The target is a GatB/YqeY domain-containing protein from the FCB group of bacteria. Its binding site is largely helical and rich in charged side chains, and a 94-residue minibinder meets it with its second and third helices. Every structure and every shift in binding described here is computed, not measured.

Target sequence: MSYLSKLQDDLKLAMKSREALRIRTIRSLISKLKEKRIELIHDLEEAEELQVLRKAAKEREESAATYHNAGRDDLAVNENAELEVIKSYLPAEMDDEQISDILKTVIAEIGASSIKDMGKVMGIAMKKLSGQADGKKVQSLVKSMLGA

Starting binder: LIKLLAKYGDNSDILRKVAPYLAVLAEKRGDNKLLDHFVDYVEHYNLFYHGGDFSKKAAKKLLKAKKKLEKVAKKLSKEDKKEVEKIFKKAAKE

This is the structural model for those sequences.
Amino acid sequence: MSYLSKLQDDLKLAMKSREALRIRTIRSLISKLKEKRIELIHDLEEAEELQVLRKAAKEREESAATYHNAGRDDLAVNENAELEVIKSYLPAEMDDEQISDILKTVIAEIGASSIKDMGKVMGIAMKKLSGQADGKKVQSLVKSMLGA
Amino acid sequence: LIKLLAKYGDNSDILRKVAPYLAVLAEKRGDNKLLDHFVDYVEHYNLFYHGGDFSKKAAKKLLKAKKKLEKVAKKLSKEDKKEVEKIFKKAAKE
């Protein structure tokens, strides 16, 4: 089931329970997915859908930070609540074992053997992890594997 | 603002993106009136168009919030009106 289909189903449920913040958030995501489909002139692949959802989440993070810095945490709360709704649709973060398995593959593929290879490993690894892992955690694991 | 609401006002995504920038402006000016009335308008907009309540009462509240926002917007300096216009244009490009 695509993310668009799931969001459309969840919108129906949110409307029945009259969850205004959830309705607003889901409608925003559906709108952005439909806009992207029109822009690309094809149905979205899962990776394209995830990119749209991750951008929407980042926008809420940035808005919340802007409100906080302007002394308006009362408004930041709403952005953070929407952020949590969006995060519920994103894949769970990988655990250390899953990340390590992918890193082992990347290190083997490029023949990395020392900390001097860190940048090359990180570039390839972050693409393969597709934002499912914290970059700082990935860097720490790579450093450990290359014999810091 | 009235012209900007007519142009962008039925796009809840743009309205959501505008408000954080108005908060920056409000902090700089030490005046939250524009921001607070804008947020109030957007809340009533969302309830009416996205919350499923198309009653006369909900429409009346939305119109009242819009008029209050327009009144505050008319009192803005030329400099602040230009800054608000830039904020809307920036939000529309995103």

Each step changes the binder and is compared with the baseline, the best design so far.

Is Pro20Val expected to enhance or reduce affinity? The proline rests against target Ser63, Thr66 and Tyr67. The prediction is enhanced affinity, and this variant becomes the baseline. Valine keeps that packing and adds a backbone hydrogen bond to target Tyr67, while binder Asp13 reaches target Ser28 and Arg60. Replacing proline may let the second helix settle more favorably.

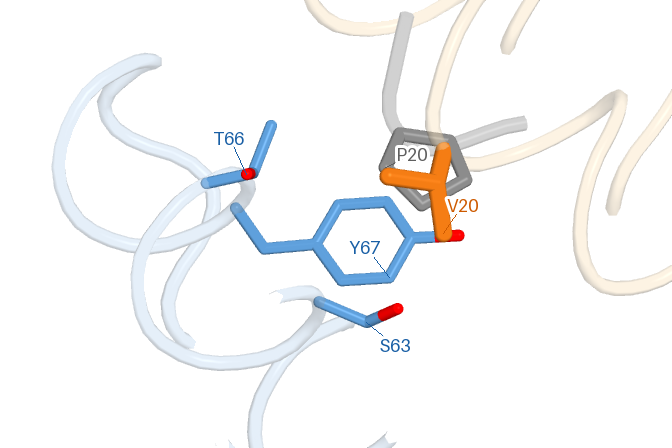
Pro20Val beside target Ser63, Thr66 and Tyr67, with the old side chain gray, the new one orange and target residues blue. Only one of the repeated predictions is pictured each time, with dashes for its possible hydrogen bonds; some don't hold up in repeat predictions, and the text doesn't count them.

Does a variant with Asp13Glu, His50Met and Gly52Ala outperform the baseline? Asp13 bonds to target Ser28, Lys32 and Arg60, His50 lies against target Ile23, Arg24 and Arg27, and Gly52 grazes target Arg18. No, they are predicted to perform alike. Glu13 loses the salt bridge to target Lys32, and Met50 trades a hydrogen bond to target Arg27 for packing on target Ala20. Gains and losses may cancel.

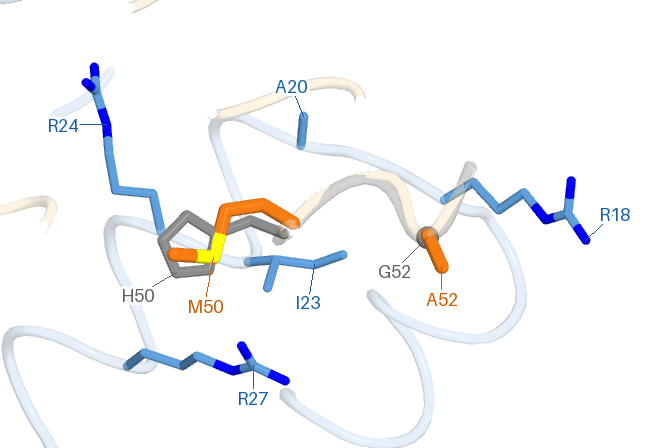
His50Met and Gly52Ala near target Arg18, Ala20, Ile23, Arg24 and Arg27.

Consider Glu94Asp, at a terminal residue that only brushes target Lys32. Does it raise, lower or preserve binding? Predicted binding is preserved. Aspartate has the same charge and an equally marginal contact.

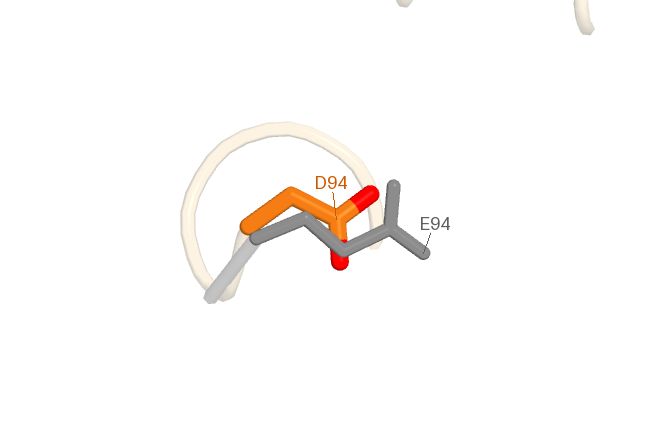
Glu94Asp, with no target residue near enough to draw.

After Asp36Phe, Asn46His and His50Arg, does the binder hold on more or less avidly? Asp36 forms a salt bridge with target Arg72, Asn46 leans on target Arg24, and His50 hydrogen-bonds to target Arg27. Far less avidly, the prediction suggests, and no reliable bound arrangement emerges. Removing a salt bridge and adding positive charge among target arginines are both plausible causes.

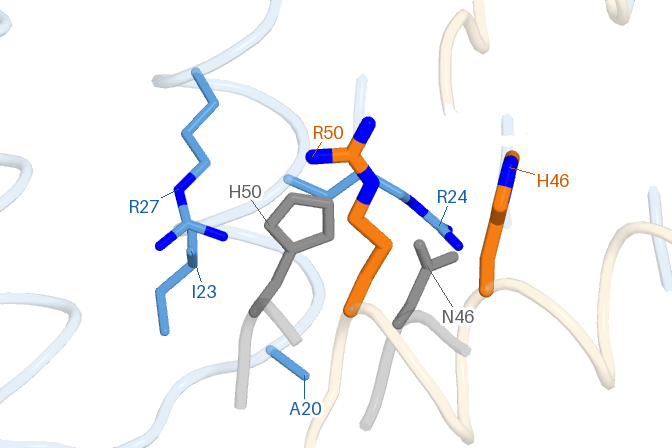
His50Arg and Asn46His near target Ala20, Ile23, Arg24 and Arg27.

Would you say Ser12Thr, Ala19Arg and Glu27Arg push affinity up or down? The original residues touch target Arg24, Tyr67 (faintly) and Ala70, respectively. In neither direction, by the computation. Arg19 bonds to target Tyr67 and Glu79, and Arg27 to the backbone of target Asn69. However, Thr12 loses contact and binder Asp13 lets go of target Ser28 and Arg60, perhaps offsetting the gains.

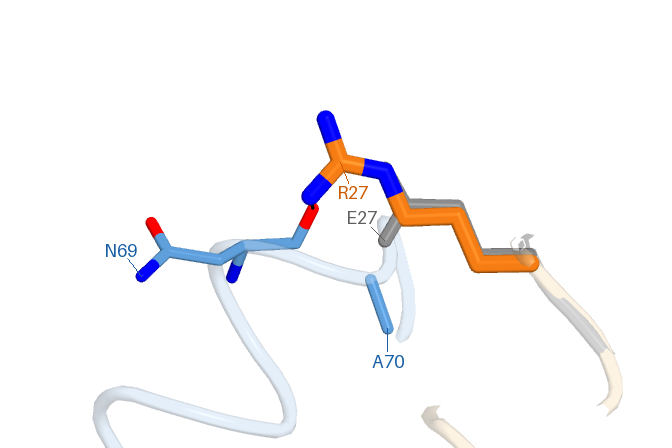
Glu27Arg beside target Asn69 and Ala70.

Does Lys17Arg affect binding, given that the lysine sits near the like-charged target Lys32? It is not predicted to. Arginine leaves the same positive charge near the same neighbor.

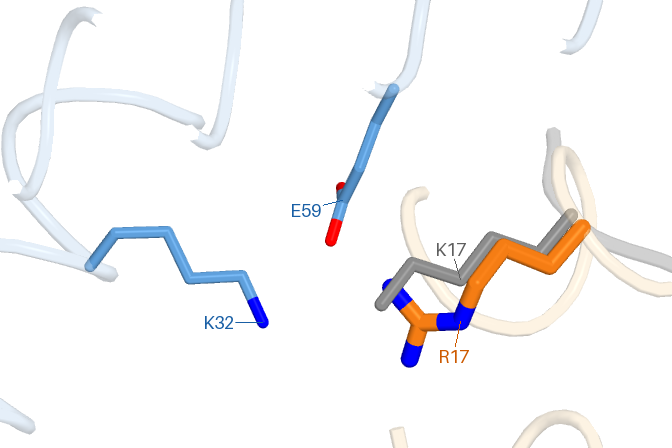
Lys17Arg near target Lys32 and Glu59.

Is Leu47Ser, at a residue just grazing target Ala20, expected to enhance or reduce affinity? It is expected to do neither. Serine makes no lasting contact, so the leucine's light touch probably contributes little.

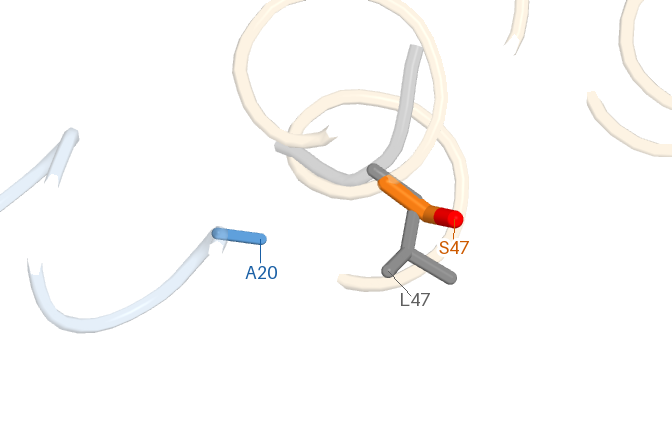
Leu47Ser near target Ala20.

Does the combination of Ser12Asp, Leu35Tyr and His50Glu outperform the baseline? Ser12 touches target Arg24, Leu35 nestles against target Arg72 and Leu75, and His50 covers target Ile23, Arg24 and Arg27. No, it is predicted to underperform badly, with no convincing docked structure. Acids might seem suited to these arginines, but lost packing or a bulky tyrosine could outweigh any attraction. The individual effects cannot be separated.

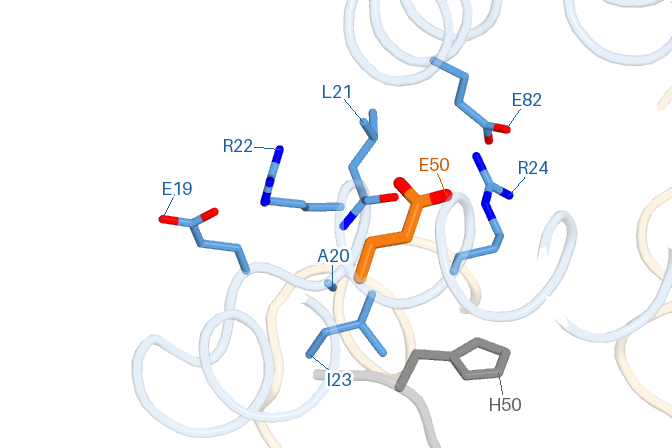
His50Glu, overlaid on the baseline's pose, near target Ala20, Ile23 and Arg24.

Consider Arg16Ala, where the arginine forms salt bridges with target Glu59 and Glu79 and lies along target Arg60. Does it raise, lower or preserve binding? It lowers predicted binding sharply, leaving the binder without a dependable placement. Alanine offers neither charge nor reach, and this lone change suggests that Arg16 anchors the interface.

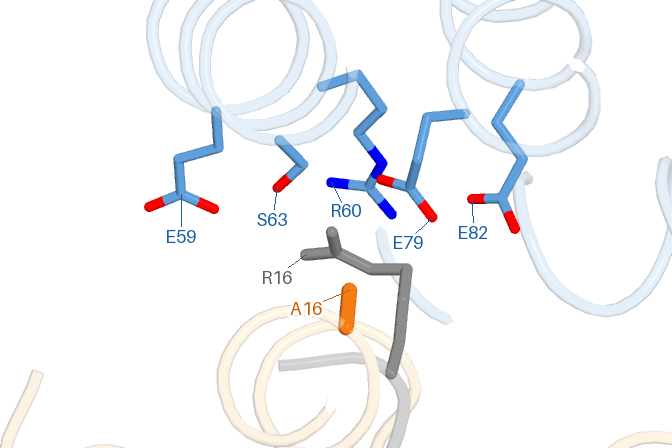
Arg16Ala, overlaid on the baseline's pose, near target Glu59, Arg60 and Glu79.

After Glu27Lys, Asn46His and Gly51Val, is binding more or less avid? Glu27 touches target Ala70, Asn46 touches target Arg24, and Gly51 skims target Arg18, Ala20 and Ile23. It is predicted to be much more avid, and all three changes enter the baseline. Lys27 hydrogen-bonds to the backbone of target Asn69. His46 bonds to the backbone of target Ala20 and packs against target Ala20, Ile23 and Arg24, while Val51 turns glycine's glancing contacts into packing. Better coverage of this partly nonpolar patch may explain the gain, though no single change can claim it.

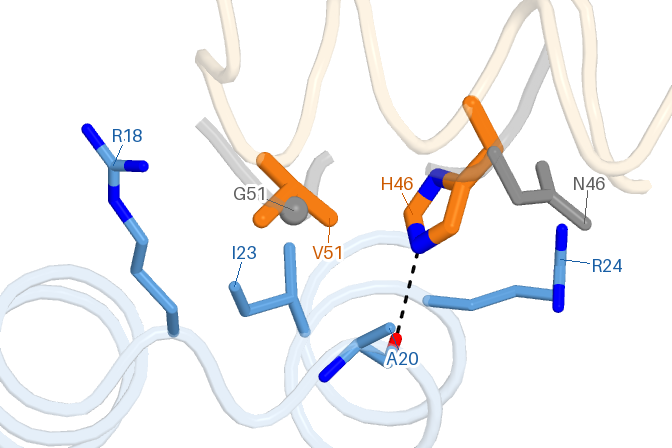
Asn46His and Gly51Val against target Arg18, Ala20, Ile23 and Arg24.

In your view, does Gly52Gln, at a loop residue scarcely touching target Arg18, move affinity up or down? Neither way, the prediction indicates. Glutamine reaches target Met15, but this peripheral contact apparently adds little.

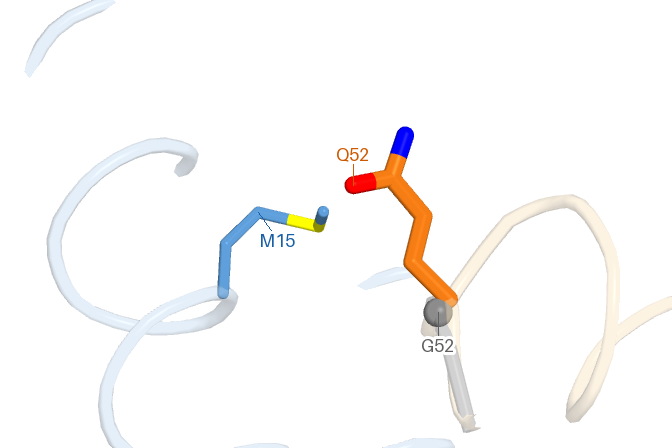
Gly52Gln beside target Met15.

Do Arg16Lys, Ala23Glu and Leu47Asn affect binding? Arg16 ties together target Glu59, Ser63 and Glu79, Ala23 sits against target Tyr67, and Leu47 grazes target Ala20. They do: predicted binding weakens greatly, and no trustworthy complex forms. Lysine keeps the charge but may not reproduce arginine's spread of bonds. Glutamate could also fit poorly against the tyrosine ring.

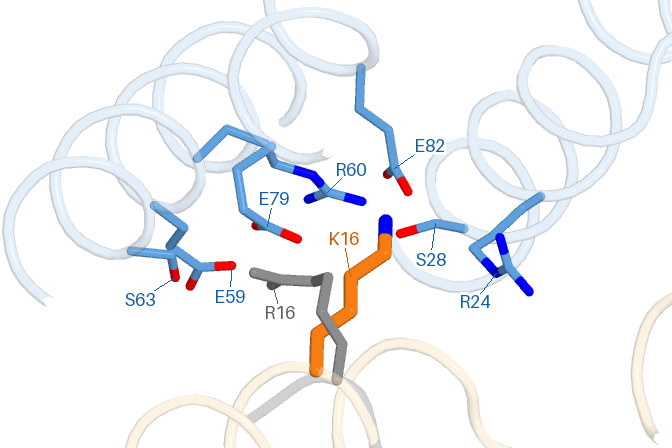
Arg16Lys, overlaid on the baseline's pose, near target Glu59, Ser63 and Glu79.

Are Leu1Met, Ser12Ile and Leu15Met expected to enhance or reduce affinity? None of these residues has a stable target contact in the baseline. They are expected to enhance it, and all three are carried forward. Ile12 packs against target Arg24 and Arg27, whose long side chains offer nonpolar surface. The methionines stay clear of the target, so isoleucine is the likeliest contributor, although it is not tested alone.

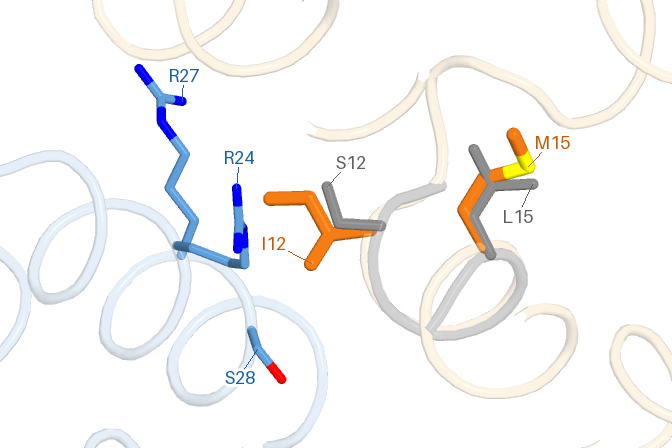
Ser12Ile and Leu15Met, with target Arg24, Arg27 and Ser28.

Does His46Lys outperform the baseline, in which the histidine bonds to the backbone of target Ala20 and packs on target Ile23 and Arg24? No, it is predicted to fall far short. Lysine gives up the contacts with target Ala20 and Ile23 and puts a positive charge beside target Arg24. Repulsion is a likely reason.

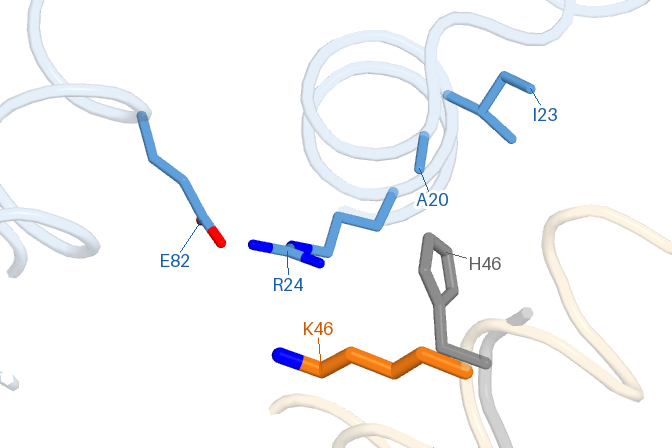
His46Lys near target Ala20, Ile23 and Arg24.

Consider Lys17Trp, replacing the positive charge near target Lys32. Does it raise, lower or preserve binding? Computed binding is preserved. Tryptophan removes the like-charge pairing and rests on target Glu59 without clear benefit, so this position seems permissive.

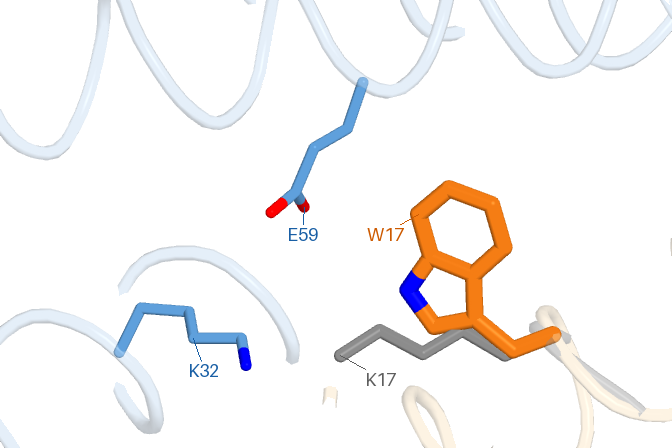
Lys17Trp near target Lys32 and Glu59.

After Ile12Gln, which replaces the side chain packed on target Arg24 and Arg27, does the binder attach more or less avidly? Apparently neither, as predicted binding looks unchanged. Glutamine still packs on target Arg24 and hydrogen-bonds to its backbone and to target Arg27. Polar bonds may stand in for nonpolar packing here.

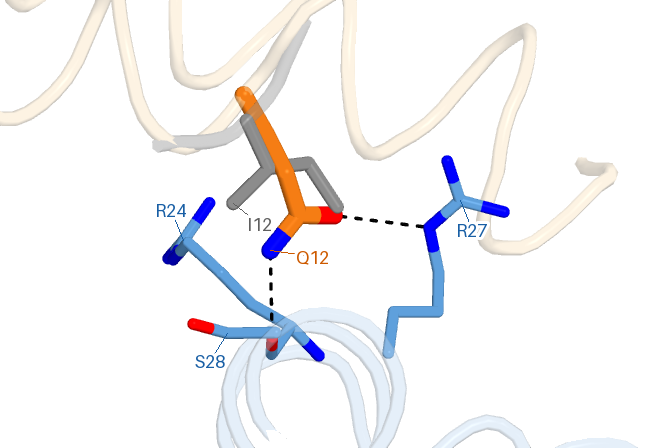
Ile12Gln beside target Arg24, Arg27 and Ser28.

Would you expect Asp13Asn, His37Arg and His46Asn to push affinity up or down? Asp13 contacts target Ser28 and Lys32, His37 has no lasting partner, and His46 lies on target Ala20, Ile23 and Arg24. Neither direction is predicted. Asn13 adds hydrogen bonds to target Ser31 and the backbone of target Ser28, Arg37 stays unengaged, and Asn46 only brushes target Arg24. Gains at position 13 may offset losses at 46, or lysine's charge may matter more at 46 than the missing ring does.

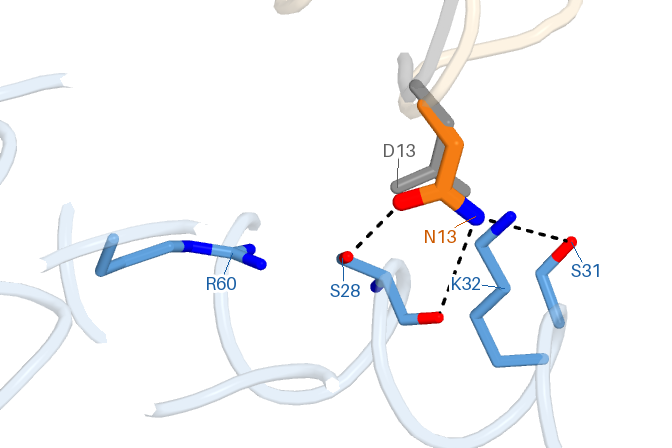
Asp13Asn near target Ser28, Ser31, Lys32 and Arg60.

Do Arg16Ala, Val20Tyr and His50Trp affect binding? Arg16 pairs with target Glu59 and Glu79, Val20 fits against target Ser63, Thr66 and Tyr67, and His50 lies on target Arg27. They do: predicted binding drops steeply, and the binder finds no credible position. Arg16Ala alone has a similar effect, so all that can be said of the large rings is that they do not rescue it.

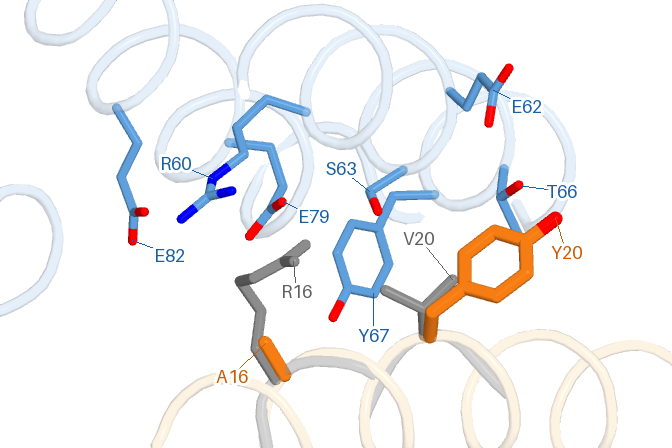
Arg16Ala and Val20Tyr, overlaid on the baseline's pose, near target Arg60, Ser63, Thr66, Tyr67 and Glu79.

The best design overall carries Leu1Met, Ser12Ile, Leu15Met, Pro20Val, Glu27Lys, Asn46His and Gly51Val. It is predicted to bind far better than the starting binder, and its interface is modelled with confidence.

Final binder: MIKLLAKYGDNIDIMRKVAVYLAVLAKKRGDNKLLDHFVDYVEHYHLFYHVGDFSKKAAKKLLKAKKKLEKVAKKLSKEDKKEVEKIFKKAAKE

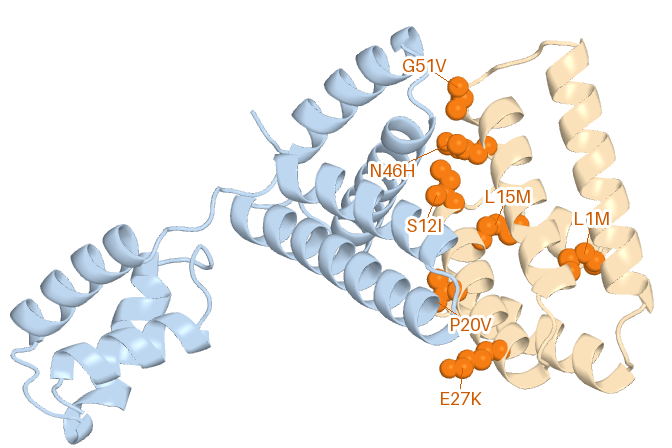
The whole final complex, with the target pale blue, the binder pale orange and side chains that differ from the start as orange spheres.

On the binder's second helix, the predictions favor arginine at 16 to bridge target Glu59 and Glu79, and valine over proline at 20 against target Tyr67. Position 12 suits isoleucine or glutamine reaching target Arg24 and Arg27, and position 13 a polar side chain that bonds to target Ser28. Lys27, reaching the backbone of target Asn69, is favored together with His46 and Val51 on the third helix, which cover target Ala20 and Ile23.

Binder Ala23, Leu35, Asp36 and His50 are prudent to keep, although the evidence comes only from combined changes and methionine seems tolerated at 50. Positions 17, 47, 52 and 94 accept the substitutions tried without predicted gain. The predictions argue most clearly against removing binder Arg16 or placing lysine at 46, beside target Arg24.